The target is a bacterial DUF5615 domain-containing protein.

Target sequence: MRILLDENVDRRLKRDFTGGHEVVTVAEAGWVGKSNGEFLKLAEREFDVLLSTDKGIPHQQNLSGFDLTVLLLRARSNAYEDLAPLMDEVNAALESVESGTVVRISSDR

Starting binder sequence: QEIRAERAAVYVDGRLYLVLTFSVPSENSGEEIYLEMTFSKKPGEESEESFRRRARERFEKQVEKVRSQ

All structures and binding effects here are computed predictions that await testing in the laboratory.

Evaluate p.Ser29Arg, p.Glu31Arg and p.Tyr34Phe together: is the binder predicted to be better, worse, or equivalent? The binder's loop residue Ser29 has no lasting target contact. On its third strand, Glu31 forms a salt bridge with target Arg76, and Tyr34 lies against target Ser106, hydrogen bonding backbone to backbone.

A better binder is predicted, and it becomes the running best. Binder Arg31 hydrogen bonds to target Ser107, while binder Phe34 keeps the tyrosine's contacts and Arg29 stays free. The tyrosine hydroxyl seems dispensable, but no single replacement can take the credit.

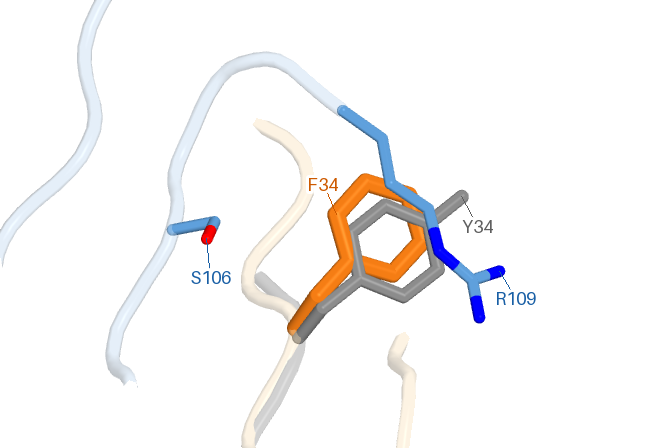
Binder p.Tyr34Phe is shown near target Ser106 and Arg109, with the old side chain gray, the new one orange and target residues blue. Here and below, any dashes link polar atoms that lie close in one sampled model; the text goes by what most predictions agree on, which may be fewer bonds.

Can you say whether combining p.Arg15Ala, p.Ser23Ala and p.Glu36Leu raises predicted binding? On the binder's second strand, Arg15 rests against target Gly65 and Ser23 grazes target Arg109. On its third, Glu36 holds target Arg104 through backbone hydrogen bonding and a salt bridge.

It doesn't; predicted binding falls sharply, and the running best stands. No reliable bound arrangement emerges. Losing the salt bridge is a plausible cause, though either alanine could contribute.

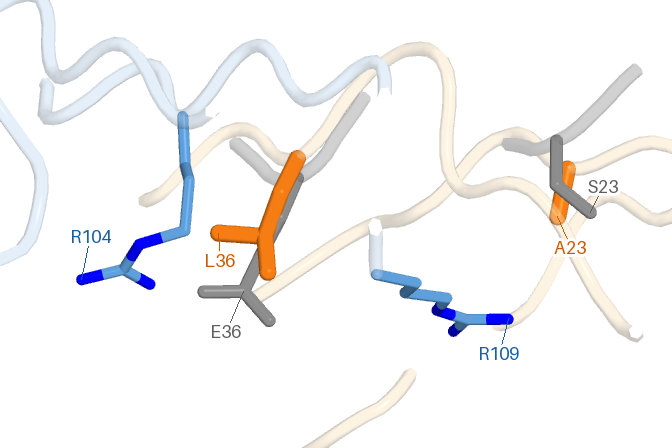
Binder p.Glu36Leu and p.Ser23Ala are overlaid on the earlier pose, with target Arg104 and Arg109.

What effect does p.Glu36Ala alone have on how well the binder recognises the target? The binder's glutamate pairs with target Arg104 through both backbone and charge.

Predicted recognition suffers greatly, and the design is dropped. It cannot be placed on the target with confidence. Alanine keeps the backbone groups, so the loss probably reflects the missing carboxylate, perhaps along with alanine's weak preference for strands.

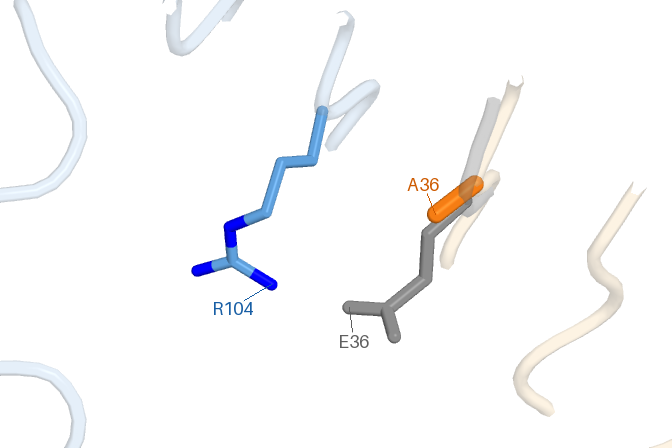
Binder p.Glu36Ala is overlaid on the earlier pose beside target Arg104.

Is the p.Ser40Asn variant expected to bind the target more tightly than the running best? Ser40, on the binder's third strand, touches target Ser64 and hydrogen bonds to its backbone.

Yes, it is predicted to bind more tightly, and it is carried forward. Binder Asn40 keeps the same contacts. Elsewhere, binder Arg31 gains a hydrogen bond to the backbone of target Pro85, and binder Lys65 stops pressing against target Glu95. The longer amide may fit more comfortably, although the local contacts do not explain the gain.

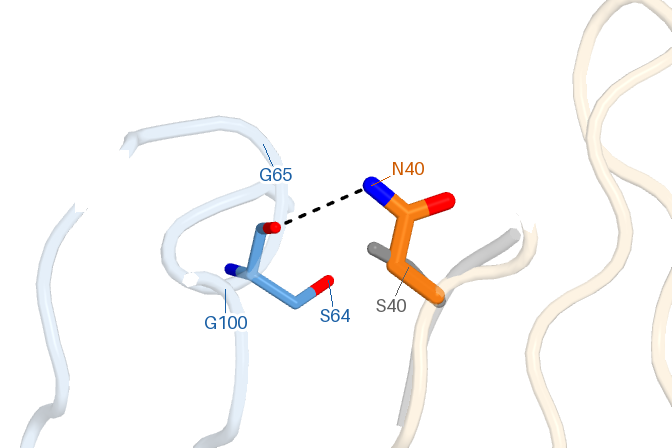
Binder p.Ser40Asn appears with target Ser64, Gly65 and Gly100.

Suppose someone swaps in p.Glu36Val and p.Gln62Phe. Would that be an upgrade for modelled binding? Binder Glu36 lies against target Arg104, sharing backbone hydrogen bonding and a salt bridge, while Gln62 in the binder's helix touches target Ala93.

No, it is a large predicted downgrade, and neither replacement is kept. The complex has no dependable structure. Valine suits strands but cannot pair with a positive charge, which points again to the carboxylate, though the bulky phenylalanine may also interfere.

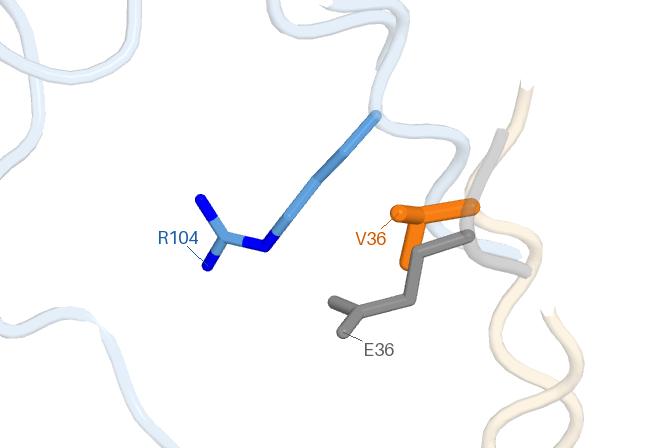
Binder p.Glu36Val is superimposed on the earlier pose next to target Arg104.

How do p.Glu36Val, p.Asn40Thr and p.Arg58Leu alter the way the binder recognises the target? Binder Glu36 pairs with target Arg104. Binder Asn40 and the helix residue Arg58 touch target Ser64 and Ser96 respectively, hydrogen bonding to their backbones.

Modelled recognition worsens greatly, so the running best is unchanged. No convincing binding mode appears. Removing the glutamate could be enough to explain this, so little can be concluded about the threonine or leucine.

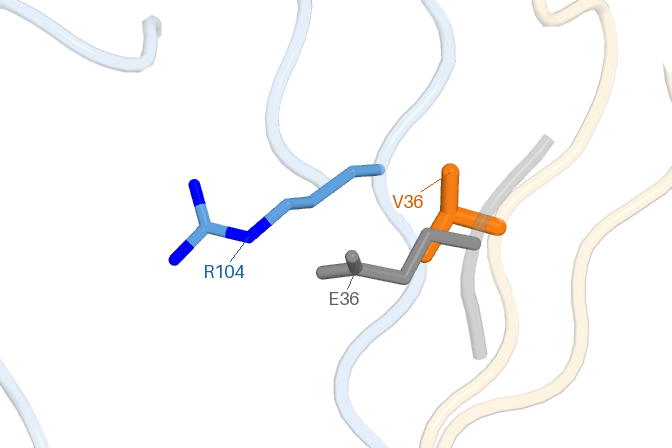
Target Arg104 is drawn with binder p.Glu36Val, placed on the earlier pose.

Evaluate p.Lys61Arg: is the binder predicted to be better, worse, or equivalent? Lys61 sits in the binder's helix without a consistent target partner.

The prediction is a worse binder, and lysine stays. Binder Arg61 only brushes target Ser96. It keeps the positive charge and adds little, and the contacts leave the decline unexplained.

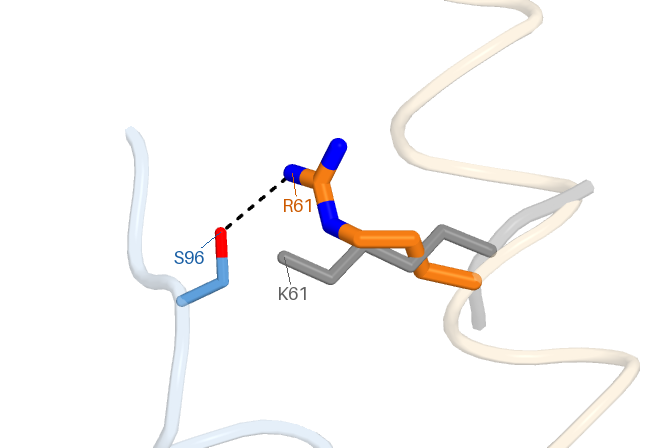
Binder p.Lys61Arg is shown near target Ser96.

Can you say whether p.Arg31Ile raises computed binding? Binder Arg31 reaches from the third strand to hydrogen bond with the backbone of target Pro85.

It doesn't; it lowers predicted binding, and arginine is retained. Binder Ile31 settles against target Arg109, and binder Lys65 regains close contact with target Glu95. These apparently do not make up for a long side chain that can donate hydrogen bonds.

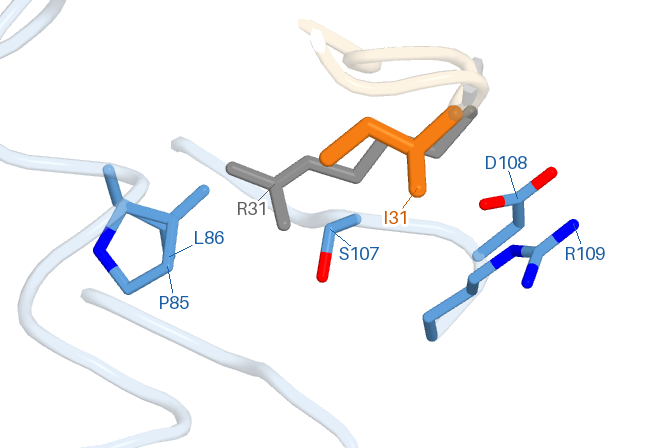
Binder p.Arg31Ile appears among target Pro85, Leu86, Ser107, Asp108 and Arg109.

What do p.Tyr17Phe and p.Gln69Lys do to recognition of the target? Tyr17, on the binder's second strand, rests against target Ser64, and the binder's terminal Gln69 touches target Asp88.

Computed recognition suffers, and the pair is set aside. Binder Phe17 contacts target Gln61 instead. Binder Lys69 lies against target Asp88 and Glu89, hydrogen bonding to the backbone of the former and forming a salt bridge with the latter. A salt bridge at a flexible chain end may be worth little, or losing the tyrosine hydroxyl may outweigh it.

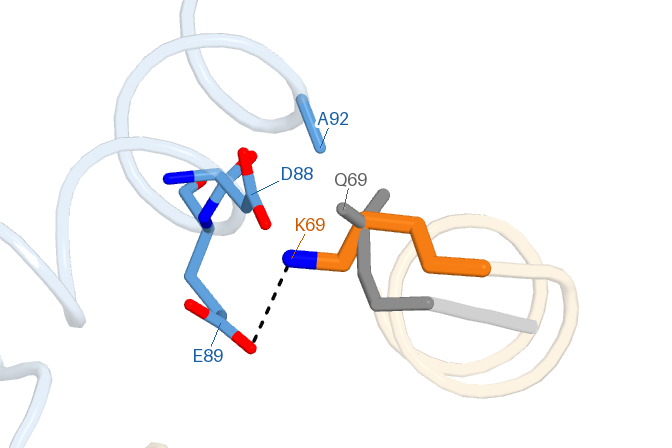
Binder p.Gln69Lys is shown with target Asp88, Glu89 and Ala92.

Is a design with p.Glu36Tyr, p.Lys61Asn and p.Lys65His predicted to bind more tightly than the running best? Binder Glu36 pairs with target Arg104, and binder Lys61 has no regular partner. Lys65, in the binder's helix, forms a salt bridge with target Glu95 and hydrogen bonds to target Ser96 and the backbone of target Ala92.

No; predicted binding is far weaker, and none of these is kept. The binder's position becomes uncertain. An aromatic ring seems no substitute for the acid at position 36, although the helix replacements may share the blame.

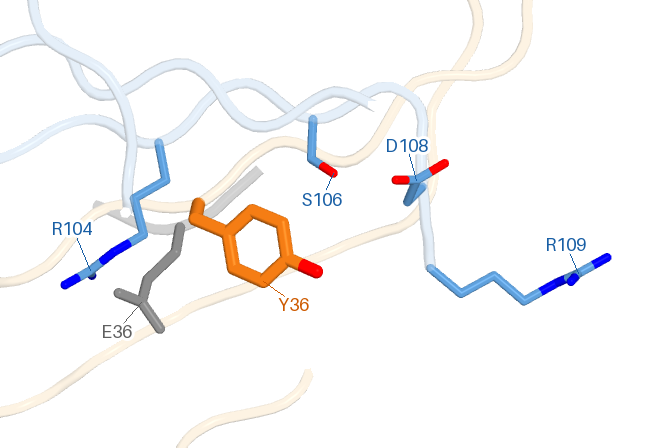
Binder p.Glu36Tyr appears with target Arg104, Ser106, Asp108 and Arg109.

Suppose someone swaps in p.Lys41Val and p.Pro43Ile. Would that be an upgrade? Neither Lys41, on the binder's third strand, nor Pro43, in the following loop, stays in contact with the target.

Yes, it is a predicted upgrade and becomes the running best. The new side chains also lack stable target contacts. Binder Gln69 gains a hydrogen bond to the backbone of target Asp88, while binder Lys42 loses its salt bridge with target Asp67. Any benefit is probably indirect, perhaps because beta-branched residues favor an extended backbone.

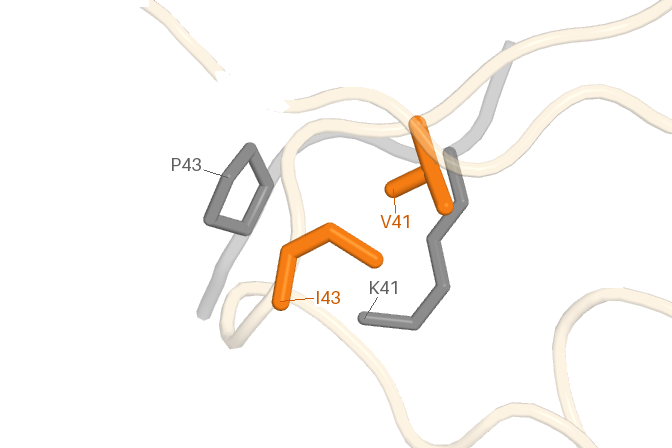
Binder p.Lys41Val and p.Pro43Ile are shown, with no target residue near enough to draw.

How do p.Pro25Glu and p.Val66Ile alter recognition of the target? Pro25, on the binder's second strand, has no persistent contact, and Val66 in its helix leans on target Glu89.

Predicted recognition improves, and both are carried forward. Binder Glu25 grazes target Arg109, and binder Ile66 still meets target Glu89. Binder Phe34 gains close contact with target Ser106 and Arg109, while binder Asn28 stops resting against target Glu89. Removing proline may regularise the strand, or isoleucine may fill space better; their effects are not separated.

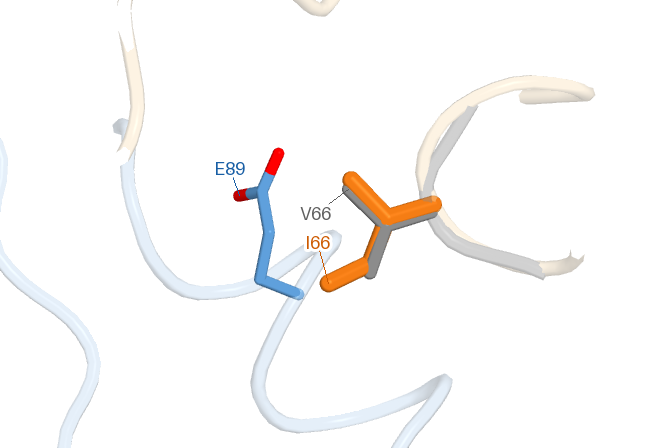
Binder p.Val66Ile is shown beside target Glu89.

Evaluate p.Leu35Phe: is the binder predicted to be better, worse, or equivalent? Leu35, on the binder's third strand, makes only glancing contact with target Val103, Arg104 and Ile105.

A far worse binder is predicted, so leucine stays. No trustworthy bound structure results. The larger, rigid ring may crowd the paired strands or disturb the binder's core, so light contact need not mean spare room.

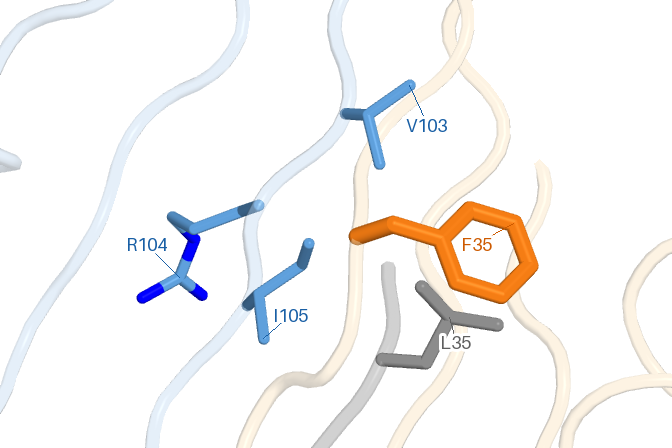
Binder p.Leu35Phe is overlaid on the earlier pose with target Val103, Arg104 and Ile105.

Can you say whether p.Lys65Leu with p.Arg67Leu raises predicted binding? In the binder's helix, Lys65 forms a salt bridge with target Glu95 and hydrogen bonds to target Ser96, while Arg67 has no lasting target partner.

It doesn't; modelled binding drops, and the running best holds. Binder Leu65 merely skims target Ala92, Glu95 and Ser96, and binder Leu67 stays unengaged. Binder Gln62 and Gln69 lose contacts with target Ala93 and Asp88, although binder Arg29, Arg31 and Arg58 gain others. Trading charged residues for greasy ones may shift how the helix sits.

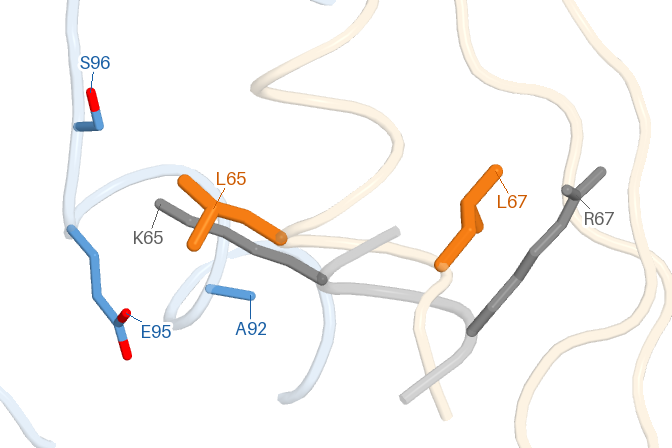
Binder p.Lys65Leu and p.Arg67Leu appear with target Ala92, Glu95 and Ser96.

What effect does p.Asn40Glu have on recognition? Binder Asn40 now touches target Ser64 and hydrogen bonds to the backbone of target Gly100.

Recognition is predicted to suffer, and asparagine remains. Binder Glu40 hydrogen bonds to target Ser64 and the backbone of target Gly65, but the Gly100 bond disappears, as does one between binder Glu36 and target Gln60. This spot may prefer a neutral amide, which can donate a hydrogen bond to a backbone carbonyl as a carboxylate cannot.

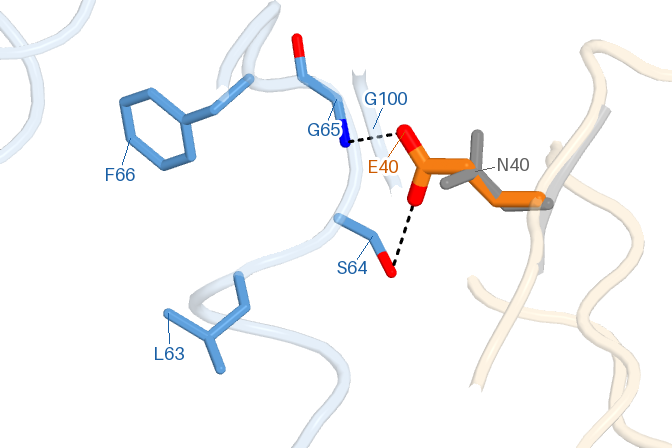
Binder p.Asn40Glu is shown among target Leu63, Ser64, Gly65, Phe66 and Gly100.

Is a design with p.Arg31Tyr and p.Ile66Val predicted to bind more tightly than the running best? Binder Arg31 hydrogen bonds to the backbone of target Pro85, and binder Ile66 rests against target Glu89.

No; computed binding is much weaker, and both are discarded. Binder Tyr31 lies against target Arg109, which loses its contact with binder Phe34, while binder Val66 still touches target Glu89. As with isoleucine at position 31, losing arginine's hydrogen bond may matter, though the return to valine could add to the cost.

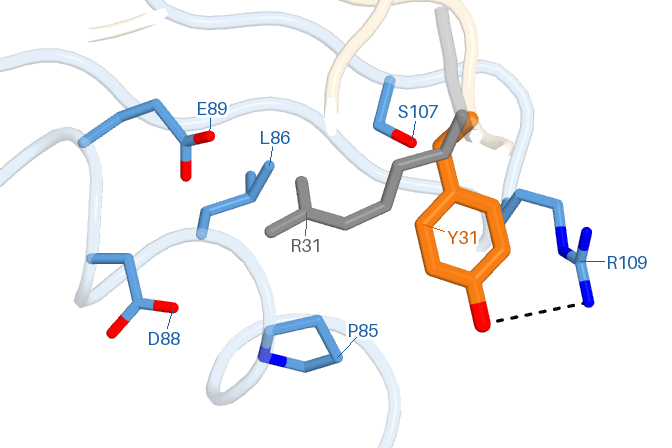
Binder p.Arg31Tyr appears with target residues including Pro85, Glu89, Ser107 and Arg109.

Suppose someone swaps in p.Val19Arg, p.Glu32Leu and p.Phe39Tyr. Would that be an upgrade? Val19, on the binder's second strand, grazes target Gln61 and Ser64. On its third, Glu32 brushes target Ser106 and Ser107, and Phe39 sits against target Thr101.

No, a steep downgrade is predicted, and the design is dropped. Binder Arg19 only grazes target Asn62, binder Leu32 remains marginal, and binder Tyr39 loosens from target Thr101. The helix gains contacts, but binder Val10, Tyr17 and Glu36 lose theirs with target Gln61, Gly65 and Gln60. Added bulk may lift the sheet from this patch, though no replacement is singled out.

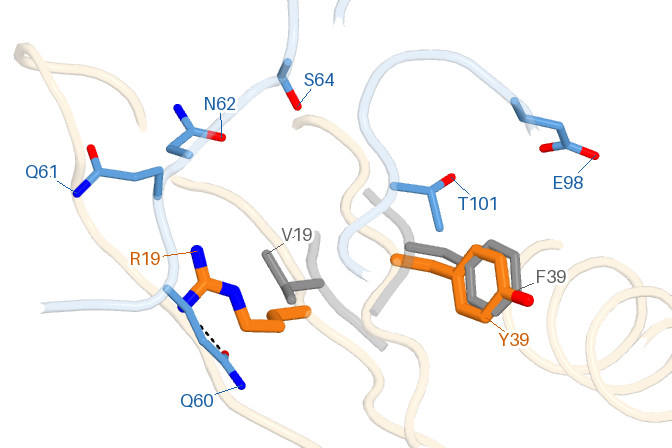
Binder p.Val19Arg and p.Phe39Tyr are shown with target Gln60, Gln61, Asn62, Ser64, Glu98 and Thr101.

How do p.Val63Ile and p.Lys65Leu alter the way the binder recognises the target? In the binder's helix, Val63 has no regular target contact, while Lys65 pairs with target Glu95 and hydrogen bonds to target Ser96.

Predicted recognition is essentially unchanged, so the running best stays. Binder Leu65 lies against target Glu95. Binder Phe39 and Arg54 pick up contacts with target Glu98, and binder Lys61 hydrogen bonds to target Ser96, possibly compensating. The lysine at 65 thus seems replaceable, which suggests that p.Arg67Leu contributes to the earlier decline.

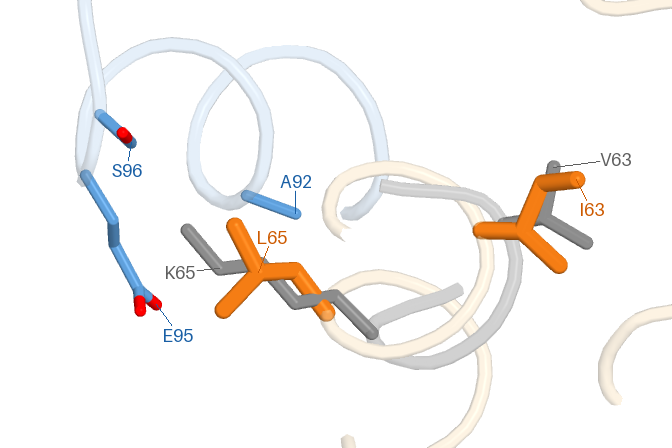
Binder p.Lys65Leu and p.Val63Ile appear with target Ala92, Glu95 and Ser96.

The best design overall carries p.Pro25Glu, p.Ser29Arg, p.Glu31Arg, p.Tyr34Phe, p.Ser40Asn, p.Lys41Val, p.Pro43Ile and p.Val66Ile. It is predicted to bind far better than the starting design, and its interface is modelled with confidence.

Final binder sequence: QEIRAERAAVYVDGRLYLVLTFSVESENRGREIFLEMTFNVKIGEESEESFRRRARERFEKQVEKIRSQ

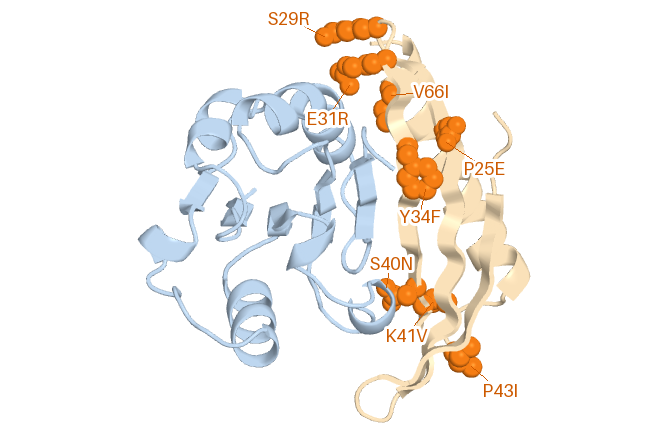
The whole final complex has the target in pale blue and the binder in pale orange, with side chains that differ from the start as orange spheres.

The predictions favor a binder whose third strand pairs with the target's backbone, joining binder positions 34, 36 and 38 to target Ser106, Arg104 and Val102. The clearest side-chain preference is glutamate at binder position 36, facing target Arg104 and Gln60. Along the same strand, they favor arginine at 31 to reach the backbone of target Pro85, leucine at 35, and a neutral asparagine at 40 between target Ser64 and Gly100.

Binder Phe34, Phe39, Val10 and Tyr17 supply supporting surface, and the helix meets the target through polar Arg58, Gln62 and Lys65 and nonpolar Ile66, though none of these is tested alone. Beta-branched residues at binder positions 41 and 43 appear helpful as a pair. The predictions argue against removing the acid at 36, placing an aromatic ring at 35, or using isoleucine or tyrosine at 31, glutamate at 40 or arginine at 61. They favor preserving the fit of the central strand over collecting extra contacts at the edges.